Student: How does a nanobody grip a site that mixes charged side chains with greasy rings, spread over a helix and a neighboring loop? The target is a RidA family protein from Actinomadura.

Target sequence: MTEKITRINPEGLHETPGYHHITVVEAGRTAHLAGQCPVGLDGEVVGVGDLDAQIDQVVVNSMAALRAVEAGPEDVVRSVIYVASGDQKVLGHAWARLADSPLAEAFTTASTLLGVAQLGFSDQLIEIDLTAAL

Starting nanobody: QVQLQESGGGLVQAGGSLRLSCAASGSEYAIPIMGWYRQAPGKEREFVATILVNGIAKYADSVKGRFTISRDNAKNTVYLQMNSLKPEDTAVYYCAVTERFGYFLTGRFDYWGQGTQVTVSS

Here is the predicted structure of the unmutated complex.
């Protein structure tokens, strides 16, 4: 039986803290999610000045988007985490909270964690970009 | 500002078991990496085990299969279950943590406990 998704950490690359260096996906349907922002249904950023509240809202929004295409975090094949901070302790905090959330399996795949100067919505502190194999 | 409190050390016969605990307090940020090191008299401090917030653990070869590291994220507490203890395991055991994710690669830790003595008699 051929696996739809294969996650690989090859010899010759550094150990990772839970993500995989390589994710291989068999041909098929792919869902490309828009960057998920901590914006509620009213169009406002949830938890202004509160990174933890914003992370939690991004998790909720990401789970809803995955559900809309009948996918789960285990189907995610690429993730990018953007944190509006230059402080590596803040980046580590965001990753740790995501890794301890219902979305945690989305960060076992090919993943990137970035600190950025700004995000697109006023007061936005976090965004995540997910791709899923269907 | 992170303070670490180890407990659970003591004297045990070879083949016995001990469970170490280390509670971390005063952290402003999540603690992505927690671990245990040990130092026997006249020797350098050596790595024993680390655990990430997501549960991924690493072990020194000398303790694999005998020791299990775990953590309770709600309590910011790391544990070391030590089974099948040998006299060679006798050491002061130190808890270590870091708030810096990037230290995963370097094995550096920002905060260290005062240590707890484990003595394994033959």
């Amino acid at each position: 039986m051929t696996e739809k998704i294969t996650r690989i950490n090859p010899e010759g690359l550094h150990e990772t803290p839970g993500y995989h260096h390589i994710t291989v996906v068999e041909a098929g349907r792919t869902a490309h999610l828009a960057g998920q922002c901590p914006v509620g249904l009213d169009g406002e950023v949830v938890g202004v000045g509160d990174l933890d509240a914003q992370i939690d809202q991004v998790v909720v929004n990401s789970m809803a988007a995955l559900r809309a295409v009948e996918a789960g975090p285990e189907d995610v094949v690429r993730s990018v985490i953007y944190v509006a901070s230059g402080d590596q302790k803040v980046l580590g905090h965001a990753w740790a909270r995501l890794a301890d959330s219902p979305l945690a399996e989305a960060f076992t795949t090919a993943s990137t964690l970035l600190g950025v100067a700004q995000l697109g919505f006023s007061d936005q502190l976090i965004e995540i970009d997910l791709t899923a194999a269907l | 500002q992170v303070q670490l409190q180890e407990s659970g050390g003591g004297l045990v016969q070879a083949g016995g078991s001990l469970r170490l605990s280390c509670a971390a307090s005063g952290s402003e940020y999540a603690i992505p990496i927690m671990g245990w090191y040990r130092q026997a008299p006249g020797k350098e401090r050596e790595f024993v085990a680390t655990i990430l917030v997501n549960g991924i653990a690493k072990y020194a070869d000398s303790v694999k299969g005998r020791f299990t590291i775990s953590r309770d994220n709600a309590k910011n507490t790391v544990y070391l279950q030590m089974n099948s203890l040998k006299p060679e395991d006798t050491a002061v055991y130190y808890c270590a943590v870091t708030e810096r994710f990037g230290y995963f690669l370097t094995g550096r830790f920002d905060y260290w406990g005062q240590g707890t003595q484990v003595t394994v008699s033959s």

Tutor: It has to cover nonpolar surface while leaving polar groups with partners or water. Every structure here is computed, and the binding outcomes are judged from those models rather than measured.

At the start, binder Tyr29, Ala30, Val53, Glu99 and Arg100 meet the target helix between Lys89 and Ala96. Binder Phe101 spans target Trp95 in that helix and Pro17 in the loop, while binder Leu52, Asn54, Lys58, Phe104 and Leu105 also reach the loop.

Student: What does F101T/F104L do to this baseline?

Tutor: It is predicted to be very harmful. Binder Phe101 lies against target Pro17 and Trp95, and binder Phe104 along target Glu15 to Pro17. Shrinking both may leave too little covered, but the mutant has no reliable pose to inspect.

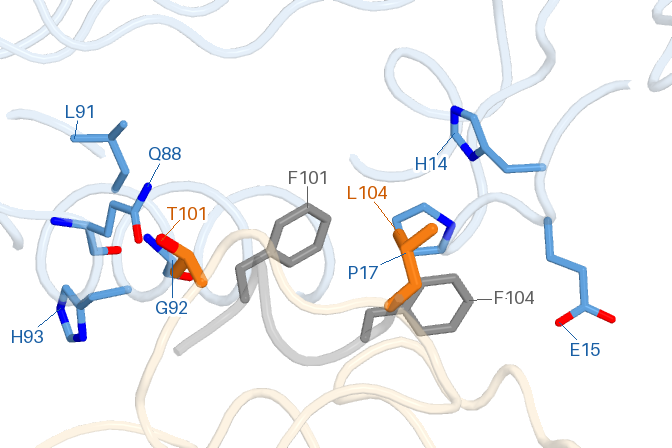
F101T/F104L overlaid on the baseline pose, with old side chains gray, new ones orange and target residues, including Glu15, Pro17 and Gly92, blue. Here and below, any dashes link polar atoms that lie close in one sampled model; a bond that most other predictions lack is treated as absent in the text.

Student: And Y29H/R100E/F101G?

Tutor: Strongly harmful, by prediction. Binder Arg100 sits near the like charge of target Lys89, so glutamate looks reasonable, but Phe101 loses its whole side chain and Tyr29 changes too. The mutant cannot be placed with confidence, and the three effects cannot be separated.

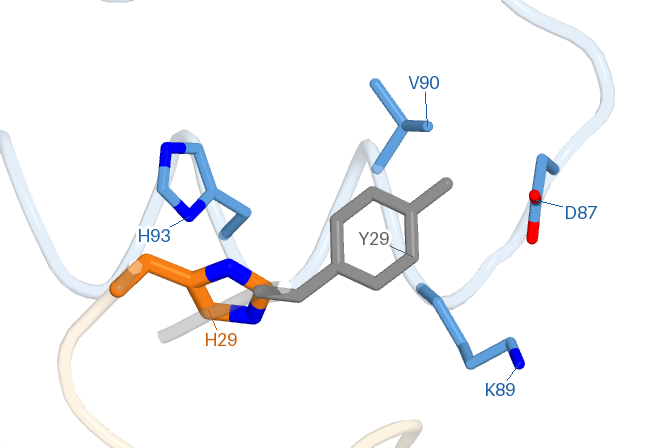
Y29H overlaid on the baseline pose beside target Lys89, Val90 and His93.

Student: How about V53N/E99D/F101L?

Tutor: The prediction is again very harmful, with no dependable pose. Binder Val53 rests on target Trp95 and Ala96, where asparagine may be too polar. The shorter Asp99 might miss target Lys89, and Leu101 lacks a flat ring.

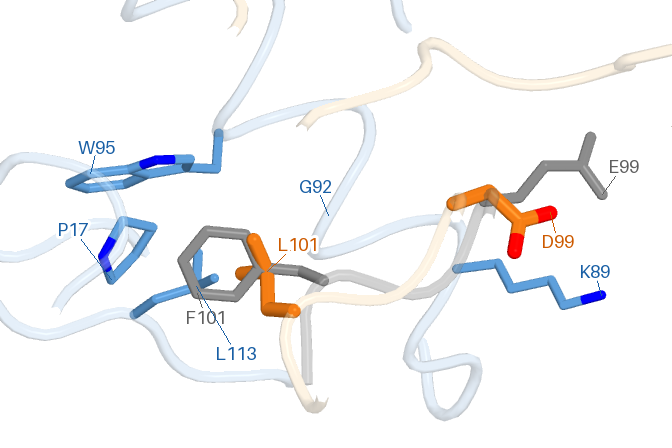
F101L and E99D with target Pro17, Lys89 and Trp95.

Student: What happens with L52I/F101Y/F104L?

Tutor: This mutant is predicted to be harmless, about level with the baseline, which stays. Binder Ile52 still touches target Pro17, while binder Tyr101 keeps target Pro17 and Trp95 and adds Leu113. Binder Leu104 retains only target Pro17, and binder Pro32 gains target Gly92 and Trp95. Gains and losses may cancel, helped by keeping a ring at 101.

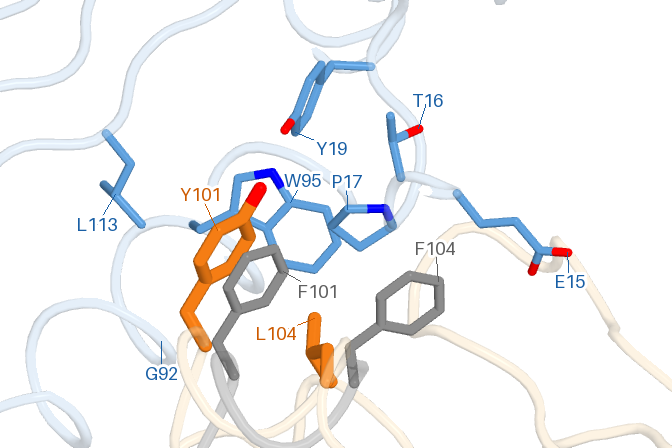
F101Y and F104L with target Pro17, Trp95 and Leu113.

Student: What of V53K/R100D/F104W?

Tutor: It is expected to be severely harmful. Binder position 53 takes a charge where valine meets target Trp95 and Ala96, and a larger ring at 104 may crowd the target loop. Without a trustworthy pose, both explanations are guesses.

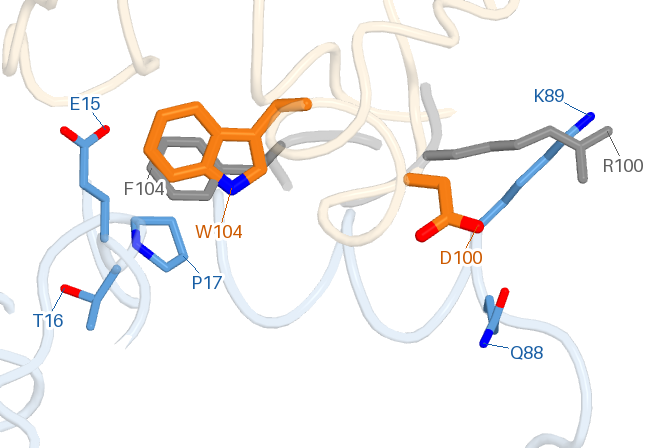
F104W and R100D near target Glu15, Pro17 and Lys89.

Student: And A30S/P32N/R100H?

Tutor: That set is predicted to be helpful and becomes the baseline. Binder Ser30 keeps alanine's backbone hydrogen bond to target His93 and adds one through its side chain. Binder Asn32 touches target Gly92 and hydrogen-bonds to its backbone, where proline has no steady contact.

Binder His100 stays against target Lys89 without arginine's like charge, and binder Glu99 gains a salt bridge to that lysine, although binder Val53 loses target Trp95. Better polar pairing plausibly explains the gain, but no single edit can take credit.

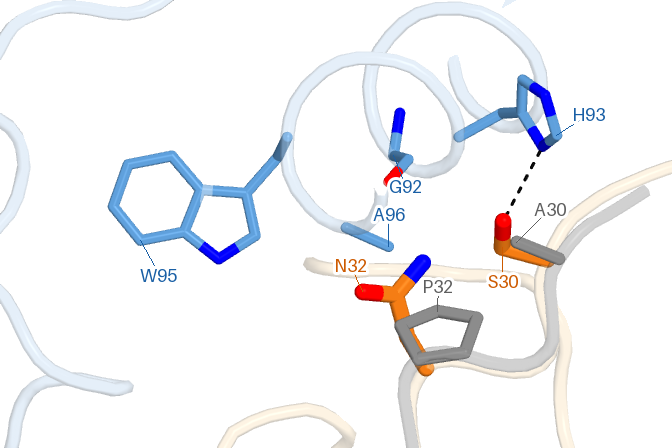
A30S and P32N beside target Gly92 and His93.

Student: From there, what does S30P/F104P do?

Tutor: It comes out as very harmful in the prediction. Binder Pro30 only grazes target His93 and Ala96, and serine's hydrogen bonds vanish, probably because proline has neither a hydroxyl nor a backbone NH. Binder Pro104 makes no lasting contact, and binder Asn54 loses its hydrogen bond to the backbone of target Pro17.

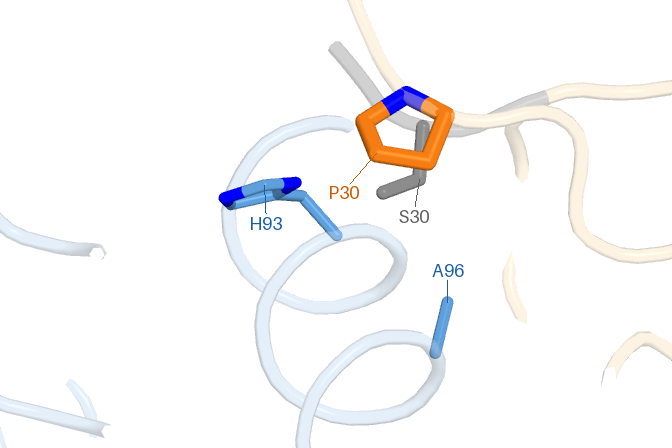
S30P with target His93 and Ala96.

Student: How does Y29L/E99R/F101Q fare?

Tutor: It is predicted to be highly harmful, and its placement is uncertain. Reversing binder Glu99's charge could turn the salt bridge with target Lys89 into repulsion, while the other edits remove two aromatic rings from the interface.

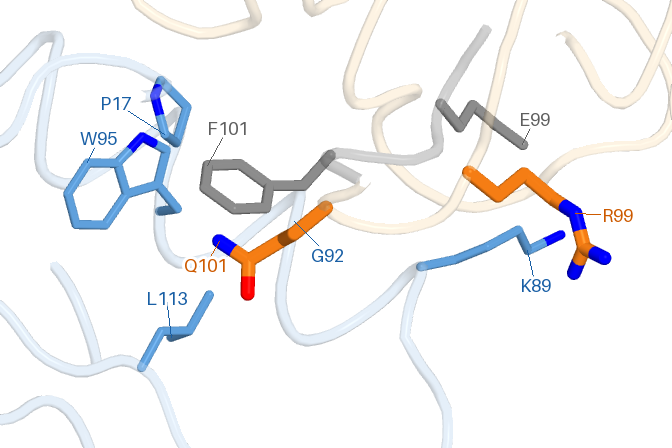
F101Q and E99R with target Pro17, Lys89 and Trp95.

Student: What about N32P/H100R/F104G?

Tutor: Very harmful is the prediction. Binder Pro32 still touches target Gly92 but loses the hydrogen bond, and neither Arg100 nor Gly104 of the binder holds a steady contact. Binder Leu105 shifts from target His14 to Thr16 and Pro17. Undoing two adopted edits may be the cost, though the glycine's share is not isolated.

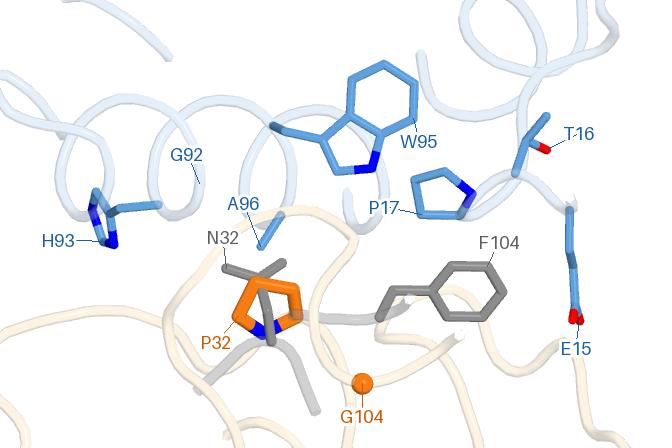
N32P and F104G with target Glu15, Pro17 and Gly92.

Student: And S30P/G55R?

Tutor: The pair is predicted to be strongly harmful, leaving no credible pose. Proline would again remove binder Ser30's hydrogen bonds to target His93. Binder Gly55 has no regular contact, so the contacts say nothing about arginine there.

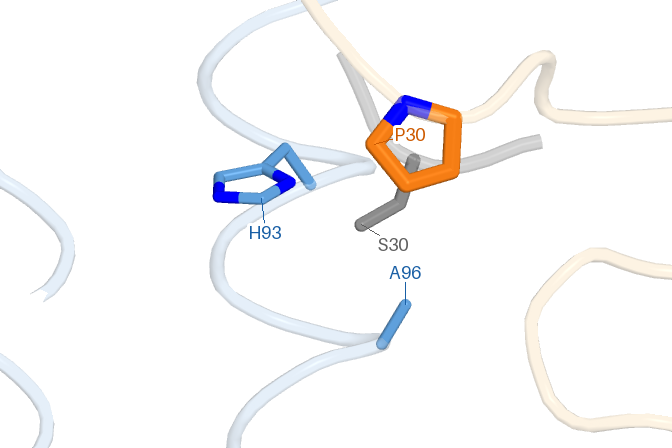
S30P beside target His93 and Ala96.

Student: What comes of Y29K/L105F?

Tutor: A very harmful change is predicted, with no settled pose. Binder Tyr29 lies across target Lys89, Val90 and His93, so lysine might both lose packing and meet a like charge. Phenylalanine at binder 105 also adds bulk near target His14.

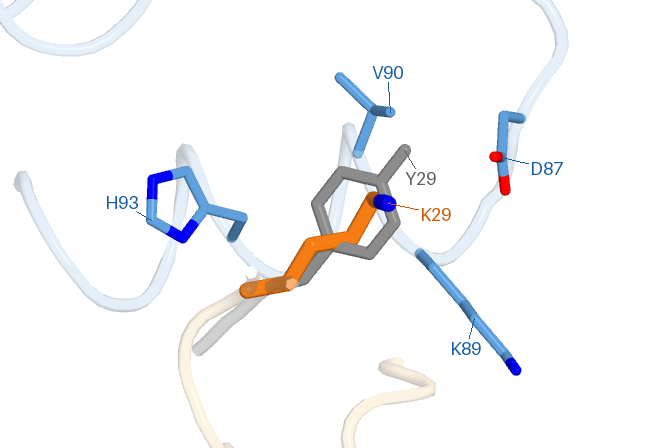
Y29K with target Lys89, Val90 and His93.

Student: How about S30T/N54D/F101Y?

Tutor: Though conservative, these edits are predicted to be severely harmful. No reliable pose emerges. Tyr101 is tolerated in an earlier mutant, which shifts suspicion to the others: binder Thr30 may crowd target His93, and binder Asp54 cannot donate asparagine's hydrogen bond to the backbone of target Pro17.

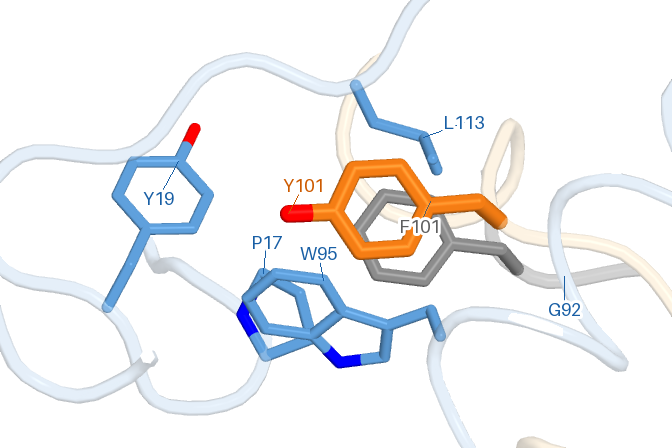
F101Y among target Pro17, Tyr19, Trp95 and Leu113.

Student: And N32D/F104Y/L105F?

Tutor: This one is also expected to be very harmful, and its pose is unresolved. Binder Asn32 probably donates its hydrogen bond to the carbonyl of target Gly92, which charged aspartate cannot do. The bulkier residues facing the target loop may contribute.

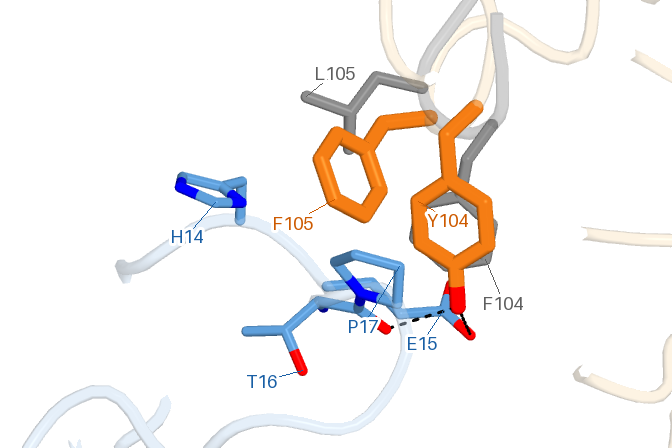
F104Y and L105F along target His14 to Pro17.

Student: What does Y29H/S30N/L52R give?

Tutor: The predicted effect is strongly harmful. Two binder residues touching target His93 change together, and arginine replaces binder Leu52 against the nonpolar ring of target Pro17. Either could matter, but the model is too unsure of the pose to say.

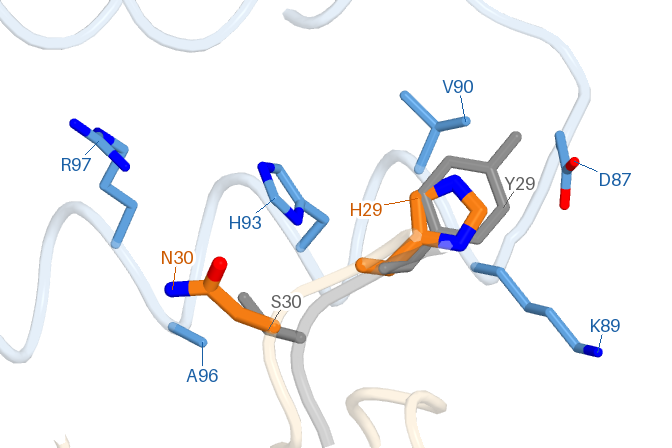
Y29H and S30N near target Lys89, Val90 and His93.

Student: What about Y29L/N32E/L52F?

Tutor: It is predicted to be very harmful, without a convincing pose. Binder Glu32, like aspartate, has no side-chain donor for target Gly92. Binder Leu29 may cover less of the helix, and binder Phe52 may crowd target Pro17.

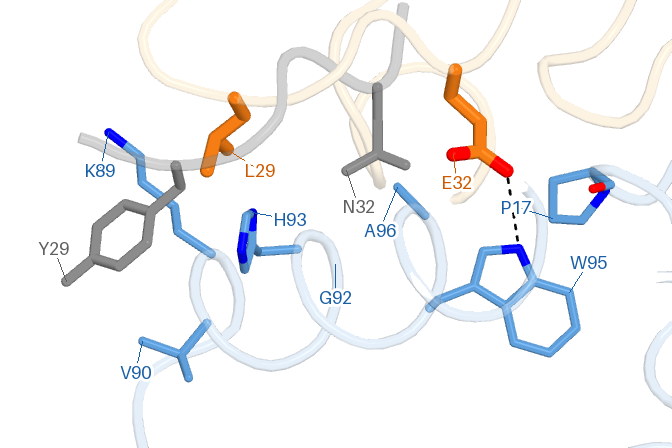
N32E and Y29L with target Lys89, Gly92 and His93.

Student: And A57T/F104G?

Tutor: These edits are predicted to be helpful and join the baseline. Neither new residue steadily touches the target, so binder Phe104's packing on target Glu15 to Pro17 is gone. Binder Asn54 also loses its hydrogen bond, and binder Leu105 leaves target His14.

In exchange, binder framework residue Asn73 hydrogen-bonds to target Asp100, and binder Phe101 reaches target Tyr19. Removing the ring may let the nanobody settle differently. Yet F104G also appears in a harmful mutant, and contacts do not explain Thr57's role, so the credit belongs to the pair in this setting.

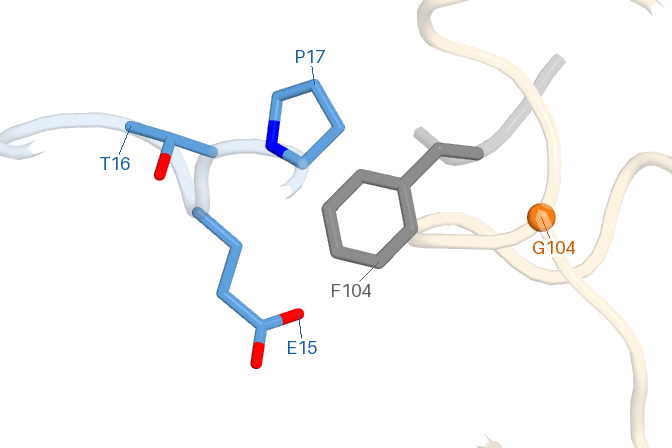
F104G beside target Glu15, Thr16 and Pro17.

Student: Which design is best overall?

Tutor: The one carrying A30S/P32N/A57T/R100H/F104G. Its predicted binding is far better than the starting design's, with moderate confidence in the interface.

Final sequence: QVQLQESGGGLVQAGGSLRLSCAASGSEYSINIMGWYRQAPGKEREFVATILVNGITKYADSVKGRFTISRDNAKNTVYLQMNSLKPEDTAVYYCAVTEHFGYGLTGRFDYWGQGTQVTVSS

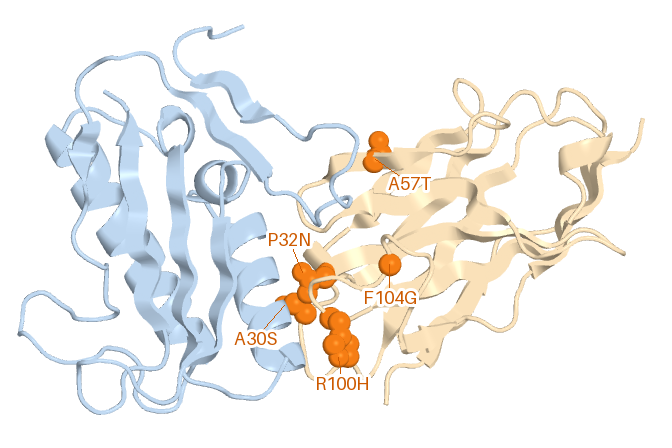
The whole final complex, with the target pale blue, the binder pale orange and side chains that differ from the start as orange spheres.

Student: So what does this target want from a binder?

Tutor: Along the helix, the predictions favor compact polar partners: binder Ser30 for target His93, and a donor such as binder Asn32 for the backbone of target Gly92. Target Lys89 suits the binder's acidic Glu99, largely neutral His100 and aromatic Tyr29.

They also favor an aromatic ring at binder 101, against target Pro17, Tyr19, Trp95 and Leu113, supported by the binder's aliphatic Leu52, Val53 and Leu105. Binder Lys58 and Asn73 pair with target Glu15 and Asp100, respectively. Binder 104 need not be large, since Leu105 can cover the same stretch of loop.

In the binder, they disfavor proline at 30, acids at 32, polar residues at 53, a positive charge at 99, replacing Tyr29 and losing the ring at 101. Each warning is an inference, because every mutant combines edits.